# Tuning a minibinder against a halobacterial SRPBCC family protein

Target, an SRPBCC family protein from Halobacteria (possibly a single domain): MPTFEHTIDVAAPVEHVSEFMTDPANWPRTHASISQLEITESSDDETRMDATFRVLGIGNEGEMVQRILEPDAHVEVSFESDGLSGTADYRYSESDGVTTIVEFVDYEFGDSLLDRIMEPVAKRYNERQFRHSLESSKELIEAELAENERMAAA

Starting binder, 94 residues: MAKRLEDRIPEEFFRKVDTGELALSRIGLEFIIDLAEAVLNQAPDSPQAEADRAFVREQRRIVDEAPDDEPDEYFRELAKANKDRFAEIFRRYR

The two are predicted to dock like this:
């Protein structure tokens, strides 16, 4: 099963980063591959969702489950659809007001739909999409804190 | 009845380029470049294949050298300008 790992630093406290990253309402804003998302069940540490995933406009219906394994420290999101299934594991740590996010993804494409030429290309695209989503989250979180500071100083 | 993914995805990408509705044009163009490299890697050597490889190498260089914060419009216009050449490559070597 293909895997990749991304690390990013966010200039925000870990509680703020975790709150943003674990709120599914934010995911369509940060994940270009998620066009629609509906929460179907929710508890303190588990949220189940139906979602539409898109790869350059080609959509797949699927399901996601977020599990908060350790608040503000470790969260796992599983996803399942005809085209893509796997888990994204998020670990958070804070030092000097900066949160480090380590994203580790373990996934699989639907085997009967990809040939030898397309599979490596799809792998690179998927990795870039996940990295972009992390970067978009960083930008929105940091912008949110900058706005809060401006509002407090006014 | 359904077209192959390697045909459908480039068609949809360039359709969205033409309508202006494409977001993440850099990542989409990187996908198109990756696919072009993959099909050319299987192609027999020929003067045409070498010319096509040189074209794709130049597109890769342009995208790789663009600043990380380059506006999405830059990549959308780059894709628009080169879509016919990419389409020829996918037709010729698939």
């Amino acid at each position: 099963m293909p895997t990749f790992e991304h690390t990013i630093d966010v200039a925000a406290p870990v509680e703020h980063v975790s709150e943003f990253m674990t709120d599914p309402a934010n995911w369509p804003r940060t994940h270009a591959s998620i066009s629609q998302l509906e929460i179907t069940e929710s508890s303190d540490d588990e949220t189940r969702m139906d979602a539409t995933f898109r790869v350059l406009g080609i959509g797949n219906e699927g399901e996601m489950v977020q599990r908060i394994l350790e608040p503000d420290a470790h969260v796992e999101v599983s996803f399942e659809s005809d085209g893509l299934s796997g888990t994204a594991d998020y670990r958070y740590s804070e030092s000097d007001g900066v949160t480090t996010i380590v994203e580790f993804v373990d996934y699989e494409f639907g085997d009967s739909l990809l040939d030898r030429i397309m599979e490596p290309v799809a792998k690179r695209y998927n990795e870039r999409q996940f990295r972009h989503s992390l970067e978009s989250s960083k930008e929105l979180i940091e912008a949110e804190l900058a706005e809060n500071e401006r509002m407090a100083a006014a | 009845m359904a077209k192959r993914l390697e045909d459908r995805i480039p068609e949809e990408f360039f359709r969205k380029v033409d309508t202006g509705e494409l977001a993440l044009s850099r990542i989409g163009l990187e996908f198109i470049i990756d696919l072009a490299e993959a099909v050319l890697n299987q192609a027999p050597d020929s003067p045409q294949a070498e010319a096509d490889r040189a074209f794709v190498r130049e597109q890769r260089r342009i995208v790789d050298e663009a600043p990380d914060d380059e506006p999405d419009e830059y990549f959308r216009e780059l894709a628009k300008a080169n879509k016919d050449r990419f389409a020829e490559i996918f037709r010729r070597y698939r």

The target site combines a helical face (M118, V121, R124, Y125, R128, Q129, H132), a neighboring loop (S112 to D115, plus I117) and a stretch of strand and loop (R54, L56 to I58). Binder helix 2 lies along the helical face, while helix 1 reaches L56, I58, L113 and M118.

All structures and binding effects here come from computational prediction, with nothing measured in a laboratory. Each step mutates the working design, the best one so far. Mutated positions always belong to the binder.

## Helix 2 and the target's helical face

Q: Step 1. Is the L5M, F31M, L35F variant predicted to lose affinity for the target?

A: Yes, a great deal, and no reliable pose emerges. L5 sat against target L113, F31 against L56, M118, V121 and Y125, and L35 against V121. All the replacements are hydrophobic, suggesting that shape matters as well as greasiness.

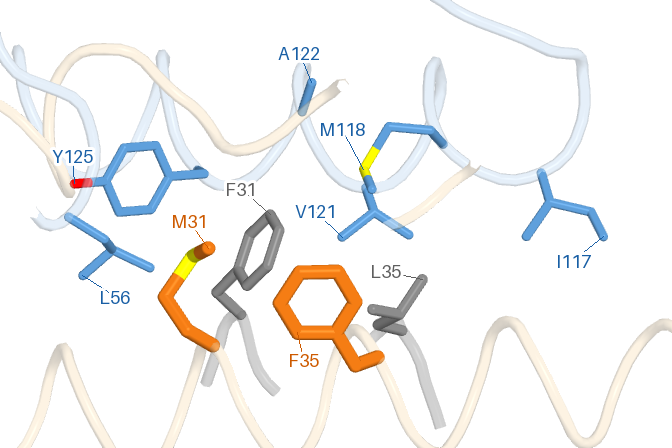
F31M and L35F overlaid on the earlier pose near target L56, V121 and Y125, with old side chains gray, new ones orange and target residues blue. The close-ups each come from a single predicted structure, whose polar contacts are dashed; the text follows the consensus of the predictions, so the two can differ.

Q: Step 2. Are E30R and L35R expected to increase affinity?

A: No; a large decrease is expected, with no dependable pose. E30 formed a salt bridge with target R128, and L35 covered V121. The arginines may put like charges together and force a charge onto a nonpolar surface.

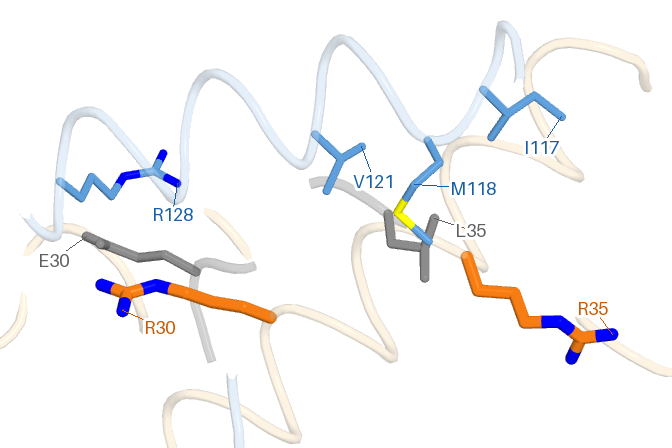
E30R and L35R overlaid on the earlier pose near target V121 and R128.

Q: Step 3. Will I27E and L35Y let the binder engage more strongly in the model?

A: No, far less strongly, and its placement becomes uncertain. I27 nestled among target Y125, R128, Q129 and H132. Glutamate may supply too little nonpolar surface there, or tyrosine may crowd V121.

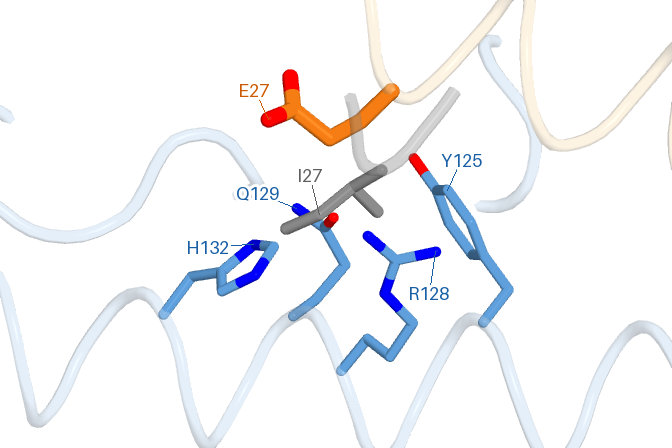
I27E beside target Y125, R128, Q129 and H132.

## The binder's N-terminal region and nearby contacts

Q: Step 4. Are F13A and E65A predicted to be neutral for binding?

A: No, they are detrimental. Neither position, in helices 1 and 3 respectively, had a steady target contact, yet the binder moves. A13 grazes target E139, L140 and A143, while binder R4 loses its salt bridge to D115 and I27 leaves R128. The effect may be indirect, through the binder's own packing.

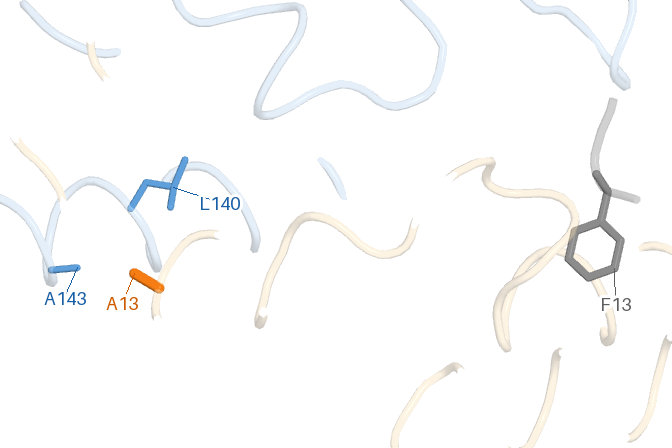
F13A near target L140 and A143, with the old binder overlaid on the new pose.

Q: Step 5. How would predicted binding shift with R4K, E6I and F13Q?

A: It would likely weaken. K4 drops the salt bridge to target D115. I6 keeps the M118 contact and removes a negative charge near D115, while Q13 only brushes L56 and G57. Binder F31 also loses M118, which may contribute.

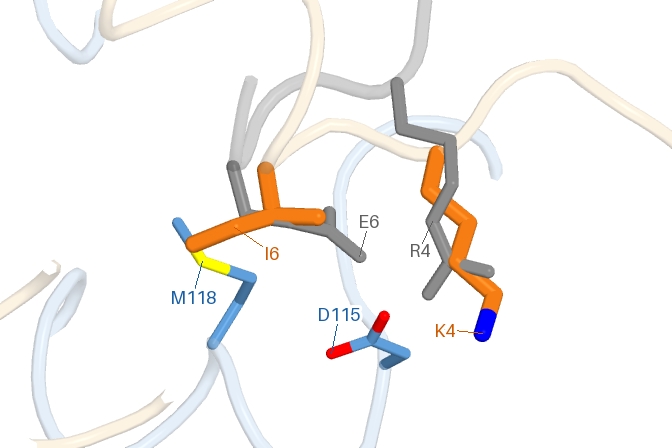
R4K and E6I beside target D115 and M118.

Q: Step 6. Does the R4H, F31I, R60N variant lose affinity in the model?

A: Yes, heavily, leaving no trustworthy pose. N60, in helix 3, removes a positive charge near target R124 and R128, which ought to help. Losing R4's salt bridge or F31's broad ring may outweigh that.

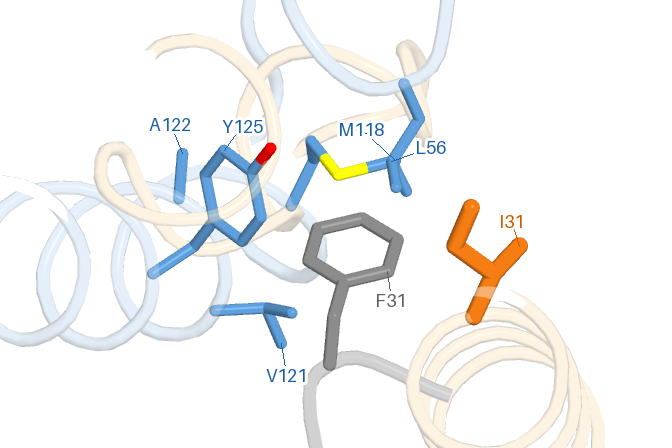
F31I overlaid on the earlier pose near target L56, M118, V121 and Y125.

Q: Step 7. Are R4W and E12N expected to increase affinity?

A: No; little change is expected, and they are not kept. W4 trades the salt bridge with target D115 for packing against L113 and M118, and N12 gives up a faint touch on G57. The bridge appears replaceable.

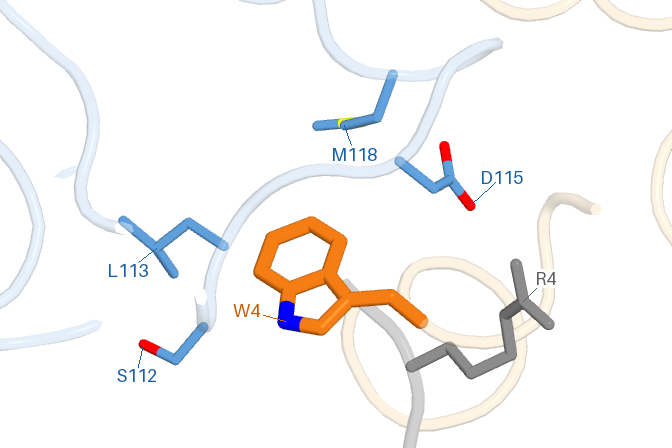
R4W beside target L113, D115 and M118.

## Around target Y125 and R128

Q: Step 8. Will F13Y and I27L give stronger predicted engagement?

A: No, much weaker, with no settled pose. Both changes look conservative, but leucine branches differently from isoleucine and may fit poorly between target Y125 and H132. F13 had no steady target contact, though its mutation could also be responsible.

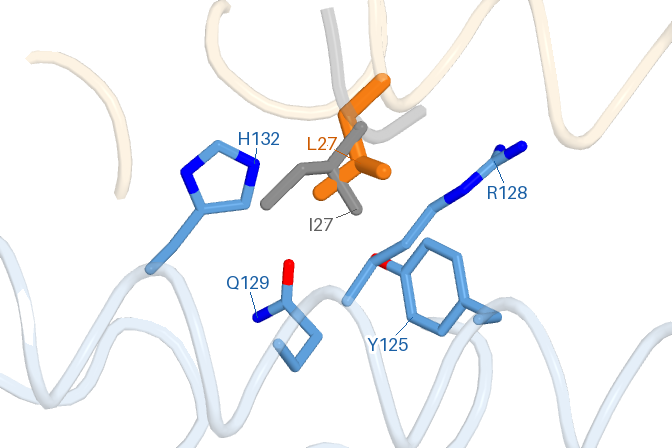
I27L beside target Y125, R128, Q129 and H132.

Q: Step 9. Are E30S, F31H and R60K neutral for modelled binding?

A: No, they are highly detrimental, and the complex cannot be placed reliably. K60 retains the positive charge near target R124 and R128. Serine may be too short to cover R128, and histidine too polar for F31's hydrophobic patch.

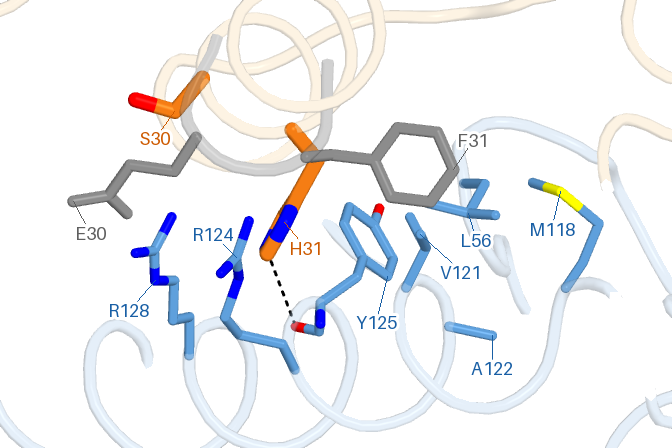
E30S and F31H beside target L56, V121, Y125 and R128.

Q: Step 10. How would predicted binding shift if the binder took on E6I and G28E?

A: It would probably strengthen, and this variant becomes the working design. I6 removes the like charge near target D115 and rests on I117 instead of M118. G28 only skimmed L56, whereas E28 packs against Y125 and hydrogen-bonds to it. Either could help, although E6I also appeared in the weaker variant of step 5.

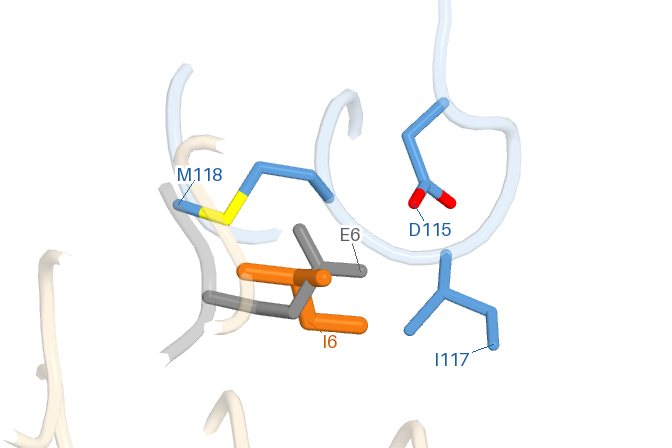
E6I beside target D115, I117 and M118.

## Hydrophobic packing at target L56 and V121

Q: Step 11. Is the R4H, I9M, F31V variant predicted to lose affinity?

A: Yes, severely, with no credible pose. The mutations replace R4's bridge to target D115, I9's contact with L56 and F31's ring. Valine is probably too small to span from L56 to Y125.

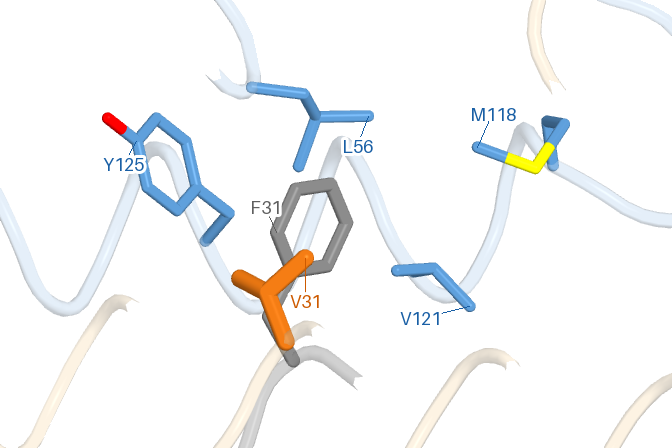
F31V beside target L56, M118, V121 and Y125.

Q: Step 12. Are I9Q, D34V and L35A expected to increase affinity?

A: No; a steep decrease is expected, and the pose is unresolved. D34 formed salt bridges with target R124 and R128, which valine cannot do. Alanine offers less than L35 did to M118 and V121, and Q9 puts a polar group where I9 met L56.

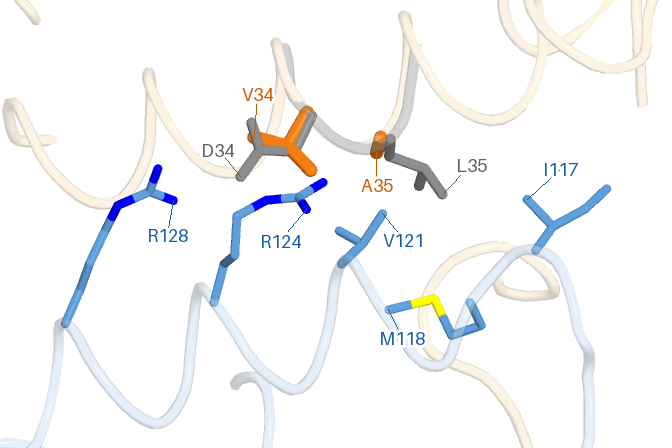
D34V and L35A overlaid on the earlier pose near target M118, V121, R124 and R128.

## The edges of the interface

Q: Step 13. Will F14L, E30Q and Q42R let the modelled binder engage more strongly?

A: No, about as strongly, so the working design stands. Q30 still lies against target R128 without the salt bridge, suggesting that this charge is dispensable. R42 keeps I117 but loses a hydrogen bond to R116, and position 14 remains without steady contact. Binder E28 leaves Y125, perhaps offset by new packing on L56, I58 and Q129.

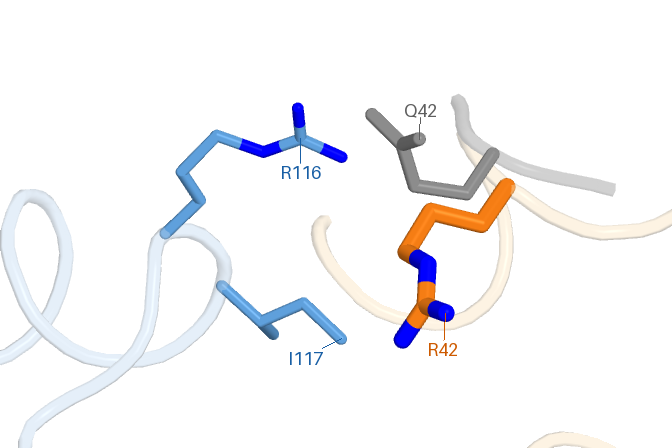
Q42R beside target R116 and I117.

Q: Step 14. Are M1G, P10I and A87L a neutral change for predicted binding?

A: No, they are beneficial, and all are carried forward. None of these positions touches the target steadily before or after, so contacts do not explain the gain. Replacing proline in helix 1, or adding leucine in helix 4, might steady the binder's fold.

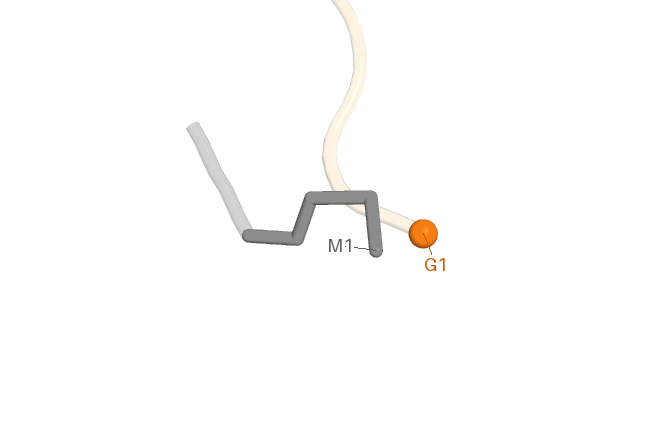
M1G with the old binder overlaid on the new pose and no target residue close enough to draw.

## Helix 1, helix 2 and the target's loops

Q: Step 15. How would predicted binding shift with L5Y, E12V and I27A?

A: It would likely weaken sharply. Y5 keeps target I58 and L113 and adds M118, and V12 packs on G57 and I58. However, A27 loses the hold on Y125, R128 and H132, and binder L24 also leaves H132. The gains on helix 1 apparently cannot make up for this.

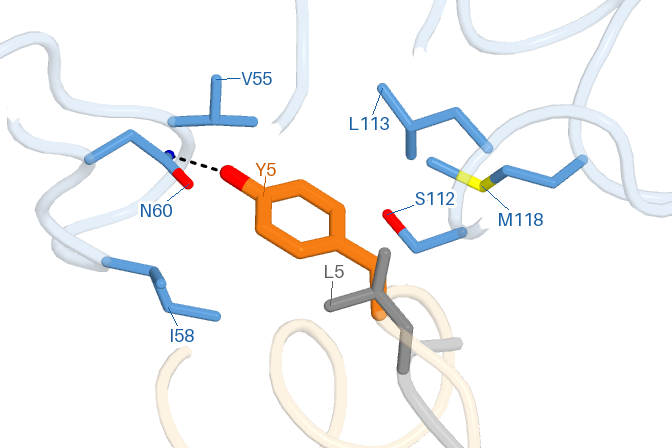
L5Y beside target I58, L113 and M118.

Q: Step 16. Does the L5E, I9F, D34Y variant lose modelled affinity?

A: Yes, by a wide margin, and no convincing pose forms. E5 brings charge to a position facing target I58 and L113, F9 adds bulk by L56, and Y34 cannot form salt bridges with R124 and R128. Any of these could be responsible.

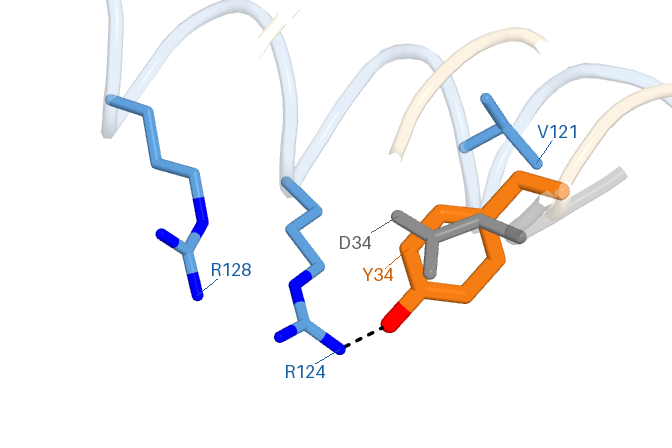
D34Y beside target V121, R124 and R128.

Q: Step 17. Are R8Y, I9V and E30Y expected to increase affinity?

A: Yes, an increase is expected, and the working design adopts them. R8 scarcely reached target I58; Y8 packs against it and hydrogen-bonds to the L56 backbone. V9 lets go of L56, and Y30 lies against R128 without a salt bridge, a pairing that suits an aromatic ring. The pose shifts, bringing binder K16 to the G57 backbone and L22 onto L56. A closer grip on this loop may explain the gain.

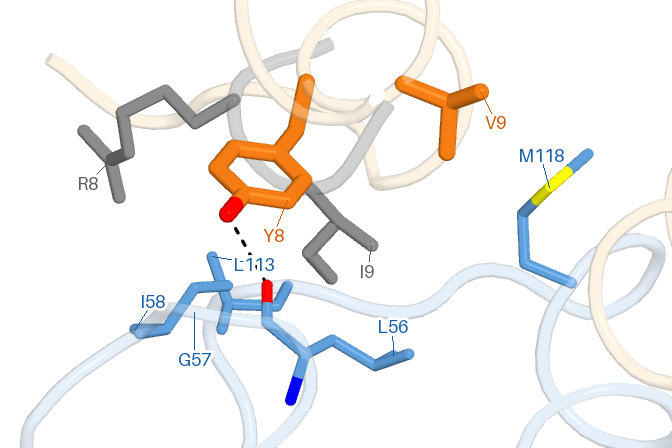
R8Y and I9V beside target L56, G57 and I58.

Q: Step 18. Will F31L, A38V and V39I give stronger predicted engagement?

A: No, weaker, and they are dropped. L31 keeps target L56, V121 and Y125, V38 gains packing on M118 and V121, and I39 still just grazes M118. Binder L22 loses G57 and Q42 loses I117. Leucine may fill the patch less well, or the added bulk may disturb helix 2.

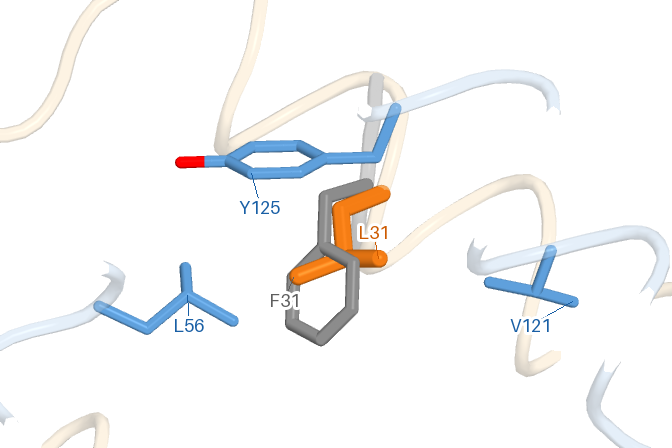
F31L beside target L56, V121 and Y125.

## What this target wants

The best design comes from step 17 and carries M1G, E6I, R8Y, I9V, P10I, G28E, E30Y and A87L. It is predicted to bind far better than the start, with a confidently modelled interface.

Its sequence: GAKRLIDYVIEEFFRKVDTGELALSRIELYFIIDLAEAVLNQAPDSPQAEADRAFVREQRRIVDEAPDDEPDEYFRELAKANKDRFLEIFRRYR

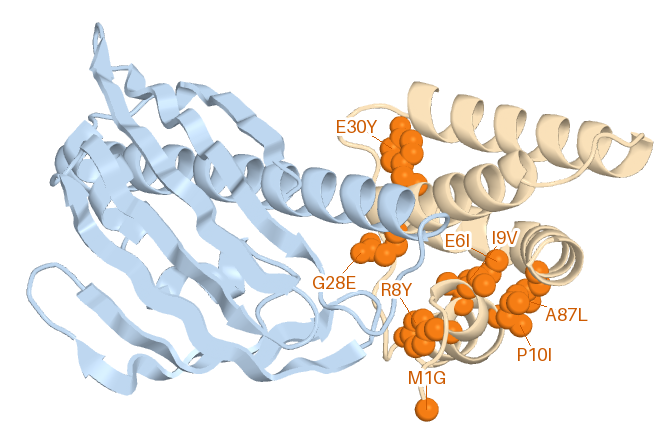
The whole final complex, target pale blue and binder pale orange, with side chains that differ from the start as orange spheres.

The predictions favor a helix 2 with isoleucine at 27 against target Y125 and H132, phenylalanine at 31 across L56, V121 and Y125, aspartate at 34 between R124 and R128, and leucine at 35 on M118 and V121. Every variant that changed one of these fared worse, though always alongside other mutations, so individual contributions remain inferred.

Around that core, the favored design has E28 hydrogen-bonding to target Y125 and Q129, and Y30 covering R128, where a negative charge seems optional. On helix 1, it places hydrophobic residues at 5 and 6 against M118, and uses Y8 and K16 to reach the backbone of L56 and G57. Position 4 appears to accept either arginine or tryptophan.

The predictions argue against reshaping the core side chains, putting charges on hydrophobic patches, adding positive charge opposite R128, and casually replacing F13, which packs on target L56 in the best design.